# Side-chain preferences of a minibinder against a DUF4143 domain-containing protein

The target is a DUF4143 domain-containing protein from Sulfolobaceae, and the sequence used here may represent one domain of it. The site comprises a strand available for backbone pairing, neighbouring tyrosines, a nonpolar patch at the end of a helix, and loops bearing charged residues.

Target sequence: MENAVFLKLARDNQLKGLYYIKGKDFEVDFYDEVNSRLIQVTRASDKVDEREIRGIVKAESLVQAKELLIVTYDVEGVERREGREIRMIPIYKFLLMG

Starting design, a minibinder of 81 residues: MVELTNGNFDAFVRREGDVALAEVYRKDGSLAYAYRFRLVDGRLVAEELASASDLTPDEYSQLKALAGTLAQVARAMLESQ

The two are predicted to dock like this:
Amino acid sequence: MENAVFLKLARDNQLKGLYYIKGKDFEVDFYDEVNSRLIQVTRASDKVDEREIRGIVKAESLVQAKELLIVTYDVEGVERREGREIRMIPIYKFLLMG
Amino acid sequence: MVELTNGNFDAFVRREGDVALAEVYRKDGSLAYAYRFRLVDGRLVAEELASASDLTPDEYSQLKALAGTLAQVARAMLESQ
């Protein structure tokens, strides 16, 4: 899953402005600076782990992002935490975007 | 401490008192660049601490792009007291 997401993002950005971010108690697989997106990839097929949601919110406190996305196996929806909207999107839909 | 990684570099940002230090390493572990950031009257001021003497034009371009993101992280760390 992460490799497919990486290849799509790298193709879109031509390998520019794409970073993995890690702190003490969190990590986010992709920061897409060009499009102001934080993107976490998970194999969630039922429910997204709260740690993933907290991690992407923590990363947004460090970098500017207009979109907070969690790419999942099959979970779709929107979660809200601390006034932030976190969109969950199945990988098959994510790969078809854009 | 916050780590940022791309295909060319591993960057590490840490807070020490009233400054944030960013060190950028090539994948072979050698230091490519280092910054010191501080807030002066609400403005982020960056100071170069080190740079590799053999940086290629592509490396300079990638470092310039990364510097913007490093500044964001540094500012957030310095403001989160």

In the starting model, the binder's first strand pairs with the target through backbone hydrogen bonds, from binder Glu3 to target Lys22 and from binder Thr5 to target Tyr20. The binder's helix presents Leu66, Thr69, Gln72 and Ala76 to a target surface formed by Tyr19, Tyr31, Glu33 and Leu62 through Gln64.

All structures and binding effects described here are predicted by computation, not measured in a laboratory. Each candidate is made from the best design so far and compared with it.

## The paired strand and the adjoining helix

The first candidate combines E3H with A76Y and is predicted to be deleterious. Before the swaps, binder Glu3 pairs with the backbone of target Lys22, while Ala76 in the binder's helix rests against target Leu62. The candidate cannot be placed reliably on the target, so its contacts are unknown. Histidine removes a negative charge beside a lysine, and tyrosine may be too large for the space that alanine occupies. Either could be responsible, and neither is kept.

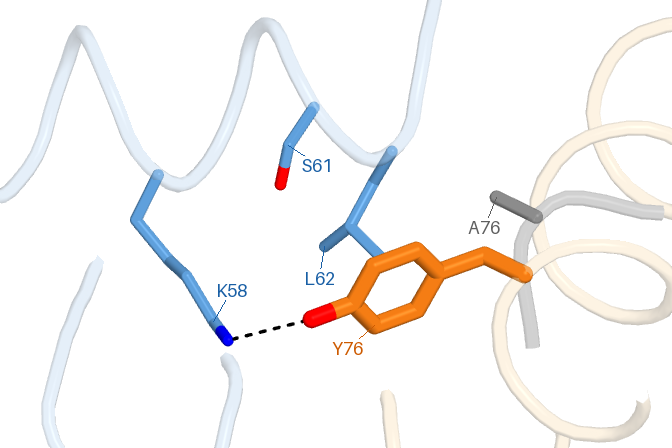
The A76Y swap near target Lys58, Ser61 and Leu62, with the old side chain in gray, the new one in orange and target residues in blue. Here and below, any dashes link polar atoms that lie close in one sampled model; the discussion ignores those that don't recur across predictions.

Swapping L4E and A65V together gives a candidate that is inferior by the score. In the starting design, Leu4 on the binder's strand lies against target Ile21, and Ala65 on its helix only grazes target Tyr19 and Glu33. No dependable arrangement emerges after the swaps. Placing a carboxylate against a hydrocarbon side chain is a plausible cause, although a contribution from Val65 cannot be excluded. The starting design is retained.

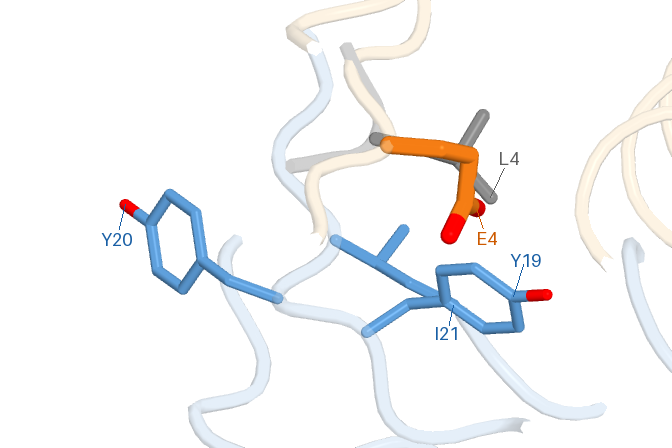
The L4E swap, laid onto the earlier design's pose, with target Tyr19, Tyr20 and Ile21.

The single swap M1V is predicted to be neutral. At the binder's amino terminus, methionine and valine alike make only glancing contact with target Lys22, Gly23 and Lys24. So peripheral a side chain probably buries little surface in either form, and Met1 stays.

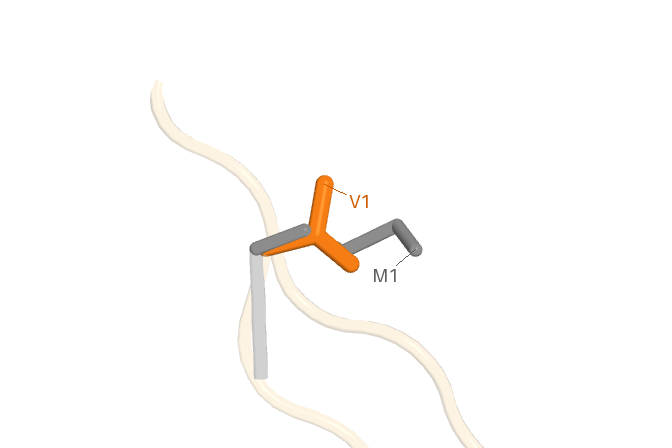
The M1V swap, with no target residue close enough to be drawn.

M1Y paired with T5L is predicted to destabilize the complex. Binder Met1 lies at the fringe of the site, whereas Thr5 both pairs with the backbone of target Tyr20 and sits against that residue. The new contacts cannot be assigned with confidence. Threonine's branching near the backbone favors strand geometry, which leucine may support less well, but the bulky terminal tyrosine could also be at fault. Both swaps are dropped.

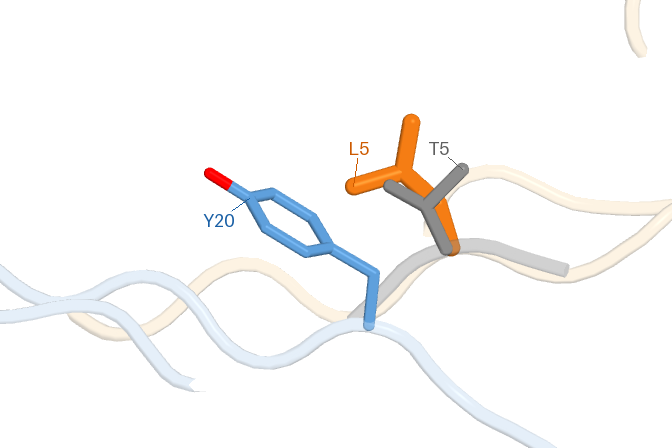
The T5L swap beside target Tyr20.

## Target Tyr20 and the loop at Leu15 and Lys16

The candidate bearing T5Y and G7I is predicted to be beneficial and becomes the best design so far. Binder Tyr5 preserves the backbone hydrogen bond and packing that threonine has with target Tyr20. In the following loop, Ile7 lightly brushes target Leu15, where glycine has no lasting contact. Binder Glu3 also gains packing against target Lys22. A broader surface against Tyr20 and a nonpolar group near Leu15 could each help, but their contributions are not separated.

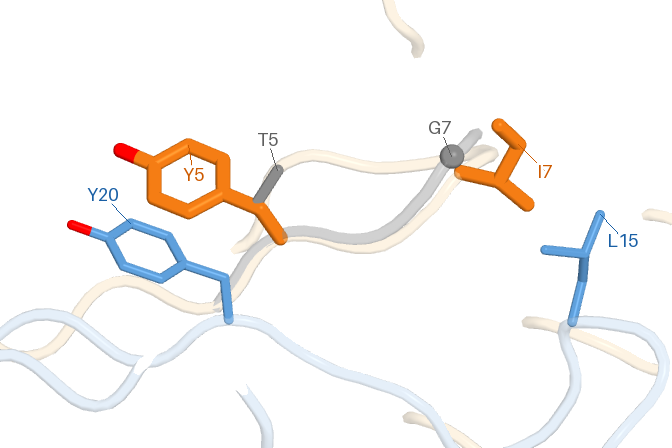
The T5Y and G7I swaps with target Leu15 and Tyr20.

A65M, in the binder's helix, is predicted to stabilize the complex and is carried forward. Alanine here scarcely reaches target Tyr19, whereas methionine extends to lie against target Lys16. Lysine has a substantial hydrocarbon stem beneath its charge, and the gain plausibly comes from a flexible nonpolar side chain long enough to meet it.

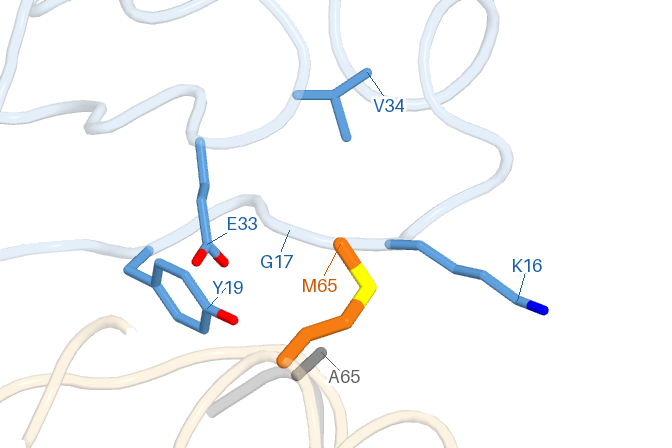
The A65M swap among target Lys16, Gly17, Tyr19, Glu33 and Val34.

With Y5R, the predicted effect is neutral, and Tyr5 is retained. Arginine maintains both the backbone pairing and the packing with target Tyr20, while binder Val2 gains contact with target Ile21. The long stem and flat guanidinium group of arginine can cover an aromatic ring much as tyrosine does, which suggests that this position does not require a ring of its own.

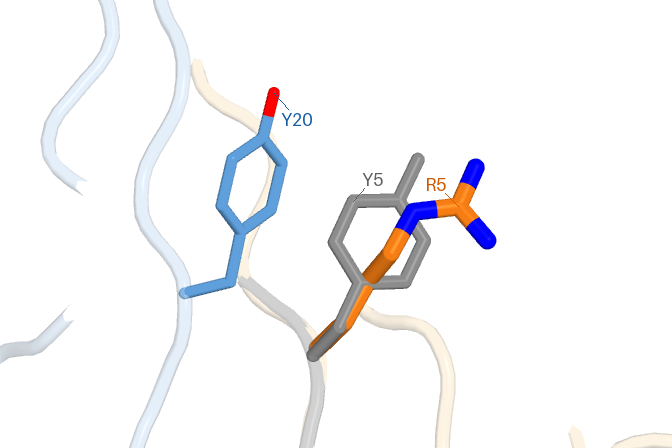
The Y5R swap beside target Tyr20.

## Target Lys22 and the patch at Leu62 and Val63

The combination of E3L and E79A is predicted to be strongly deleterious and is not adopted. Binder Leu3 still pairs with the backbone of target Lys22 but lacks the packing that glutamate makes there. Position 79 in the binder's helix has no persistent target contact as either residue. Loss of an acidic side chain alongside the lysine is the more direct explanation, although no salt bridge is modelled there and an indirect effect of Ala79 remains possible.

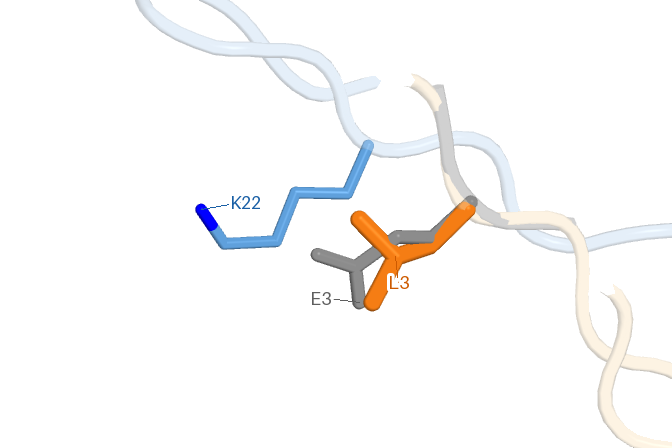
The E3L swap beside target Lys22.

A candidate with E3I and V73F is far inferior by the score. In the best design so far, binder Glu3 lies along target Lys22, and Val73 in the helix is in marginal contact with target Leu62 and Val63. The candidate's placement is too uncertain to show what replaces these contacts. Removal of the glutamate may again be costly, or phenylalanine may crowd the target's helix. Neither swap is kept.

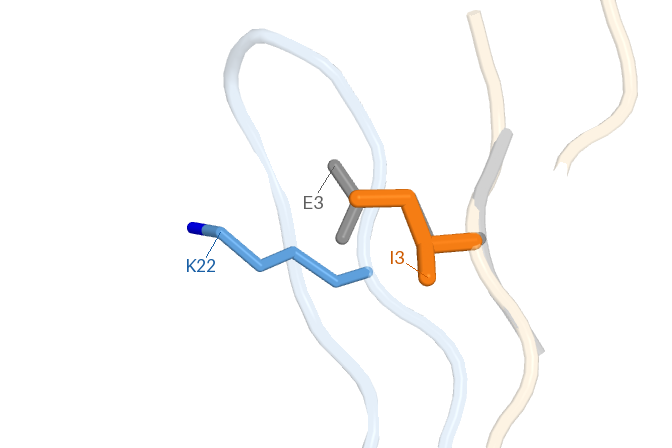
The E3I swap beside target Lys22.

N6G together with Q72N is predicted to be strongly beneficial, and this candidate becomes the best design so far. On the binder's strand, Asn6 rests against target Tyr19, whereas glycine only skims Leu18 and Tyr19. On the helix, Gln72 contacts target Val63 and Gln64 and hydrogen-bonds to the backbone of Gln64. The shorter asparagine bonds to the backbone of Val63 instead and stays packed against that residue.

Contacts shift elsewhere too. Binder Val2, Leu4 and Tyr5 gain packing with target Ile21, Tyr19 and Lys22, respectively. Binder Met65 leaves target Lys16, and Leu66 loses a backbone hydrogen bond to target Tyr19. The smaller residues may let the strand settle more closely against the target, but neither swap can be credited alone.

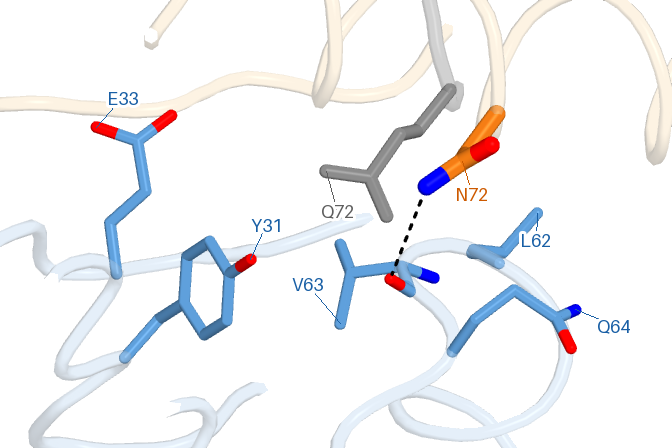
The Q72N swap with target Tyr31, Glu33, Leu62, Val63 and Gln64.

## The surface around target Tyr19, Tyr31 and Glu33

Introducing L4D and L66T is predicted to destabilize the complex severely. Binder Leu4 now contacts target Tyr19 and Ile21, and Leu66 reaches the same tyrosine from the helix, so the leucines form a shared nonpolar cluster. The candidate yields no trustworthy bound structure. Shorter charged or polar side chains would be expected to leave this cluster poorly filled, although the share of each swap is unknown. Both leucines remain.

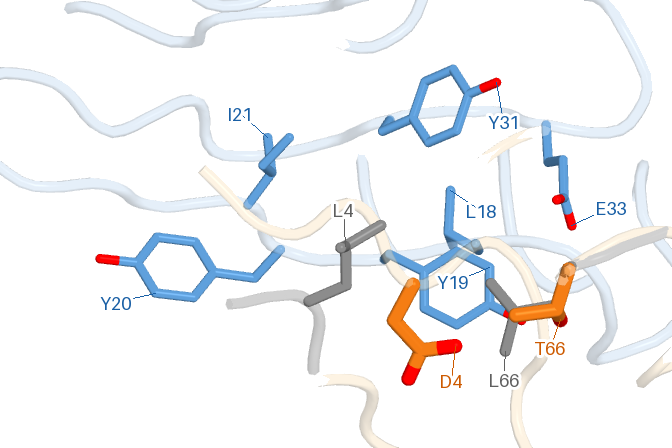
The L4D and L66T swaps, laid onto the earlier design's pose, with target residues including Tyr19, Ile21, Tyr31 and Glu33.

T69N, in the binder's helix, is inferior by the score and is set aside. Threonine hydrogen-bonds to target Tyr31 and Glu33 while fitting against Tyr31 and Val63. Asparagine keeps the hydrogen bonds and the Tyr31 contact but no longer meets Val63. Binder Asn72 also loses its bond and packing with Val63, although Ile7 gains contact with target Leu18. Threonine probably suits this mixed surface because it offers a methyl group as well as a hydroxyl.

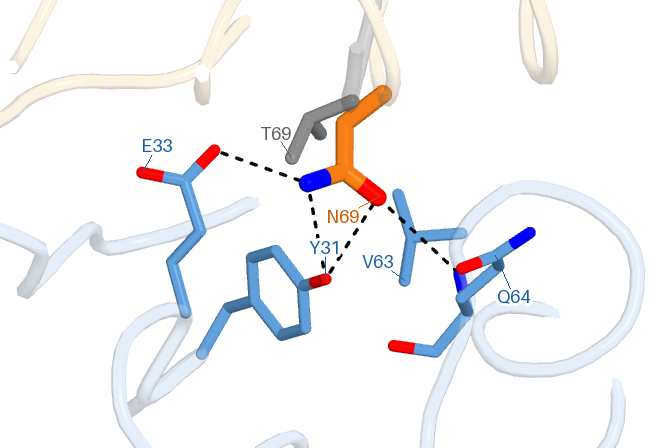
The T69N swap with target Tyr31, Glu33, Val63 and Gln64.

For Y5P combined with M65R, the predicted effect is strongly deleterious, and neither swap is retained. Before the swaps, binder Tyr5 pairs with the backbone of target Tyr20 and lies against Tyr20 and Lys22, while Met65 contacts target Glu33 and Val34. How the candidate would sit is unresolved. Proline lacks an amide hydrogen and fits poorly in a paired strand, making it a likely cause. Arginine could also disturb the packing at Val34, despite the nearby negative charge.

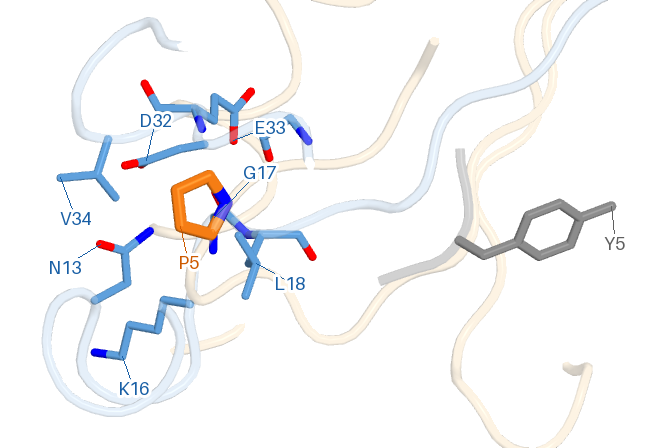
The Y5P swap, laid onto the earlier design's pose, with target residues including Lys16, Leu18, Tyr31, Glu33 and Val34.

The L66K candidate is far inferior by the score, so Leu66 stays. Leucine sits against target Tyr19 and has a backbone hydrogen bond with Glu33. Lysine keeps the Tyr19 contact, adds a hydrogen bond to it and forms a salt bridge with Glu33. These apparently favorable contacts do not explain the result. One possibility is that they fail to repay the cost of stripping water from the charge and losing leucine's fit.

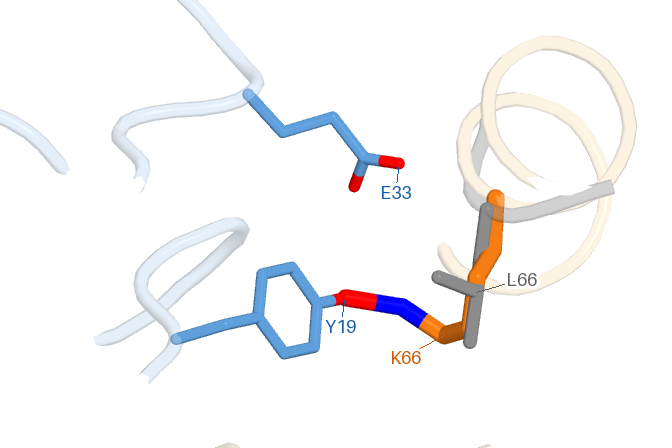
The L66K swap with target Tyr19 and Glu33.

N72S is predicted to be neutral, and the best design so far is unchanged. Binder Asn72 touches target Val63 and bonds to its backbone, whereas serine bonds to the backbone of Leu62 without that packing. The end of the target's helix appears to offer alternative partners to a short polar side chain.

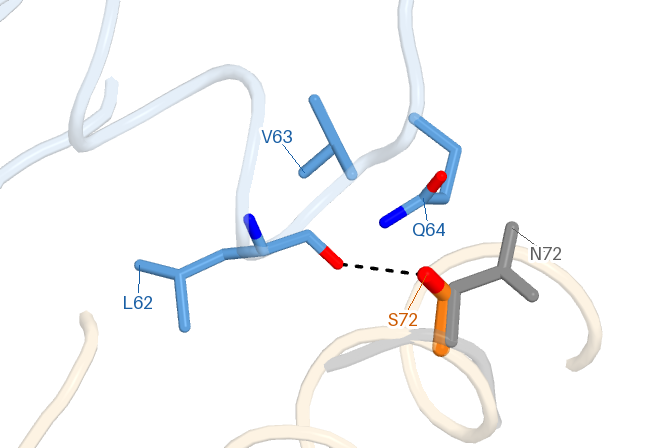
The N72S swap with target Leu62, Val63 and Gln64.

The swap L66Y is predicted to destabilize the complex greatly and is not kept. Tyrosine still meets target Tyr19, but the backbone hydrogen bond with Glu33 disappears. Further away, binder Tyr5 loses contact with target Lys22, Ile7 parts from target Phe6, and Asn8 loses its bond to the backbone of target Leu15. The larger ring may shift the binder enough to loosen its strand and loop. Together with L66K, this suggests that both the size and the nonpolar character of leucine matter.

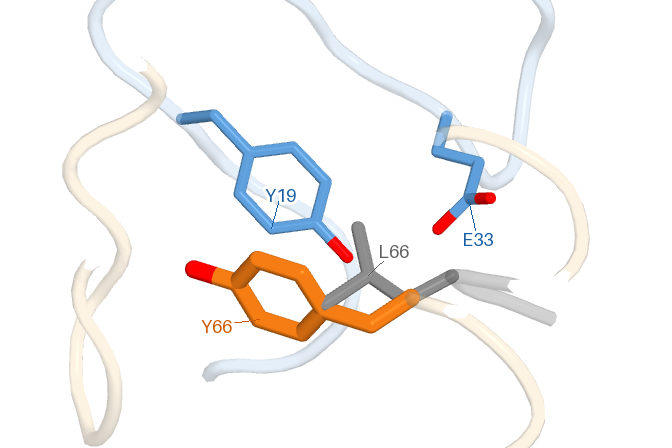
The L66Y swap with target Tyr19 and Glu33.

## The whole interface

The best design overall carries T5Y, N6G, G7I, A65M and Q72N. It is far superior to the starting design by the score, and its interface is predicted with confidence.

Final sequence: MVELYGINFDAFVRREGDVALAEVYRKDGSLAYAYRFRLVDGRLVAEELASASDLTPDEYSQLKMLAGTLANVARAMLESQ

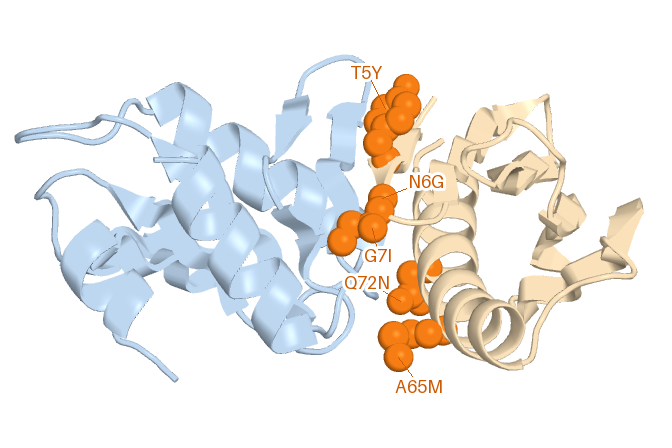
The whole final complex, with the target in pale blue, the binder in pale orange and side chains that differ from the start as orange spheres.

The predictions favor a binder strand that pairs with target Tyr20 and Lys22 through positions 5 and 3. Position 5 accepts tyrosine or arginine. Glutamate appears preferred at position 3, and leucine at position 4 against target Tyr19 and Ile21, although both inferences rest on paired swaps. Glycine at 6 and isoleucine at 7, the latter reaching target Phe6 and Leu15, are likewise supported only in combination with other swaps.

On the binder's helix, the predictions favor methionine over alanine at 65, leucine at 66 against target Tyr19, and threonine at 69 to link target Tyr31 and Glu33 with Val63. A short hydrogen-bonding residue, asparagine or serine, suits position 72. The models argue most directly against lysine or tyrosine at 66 and asparagine at 69. With less certainty, they also disfavor losing the glutamate at 3, an acidic residue at 4, proline in the paired strand, and large rings at 73 or 76, where the binder meets target Leu62.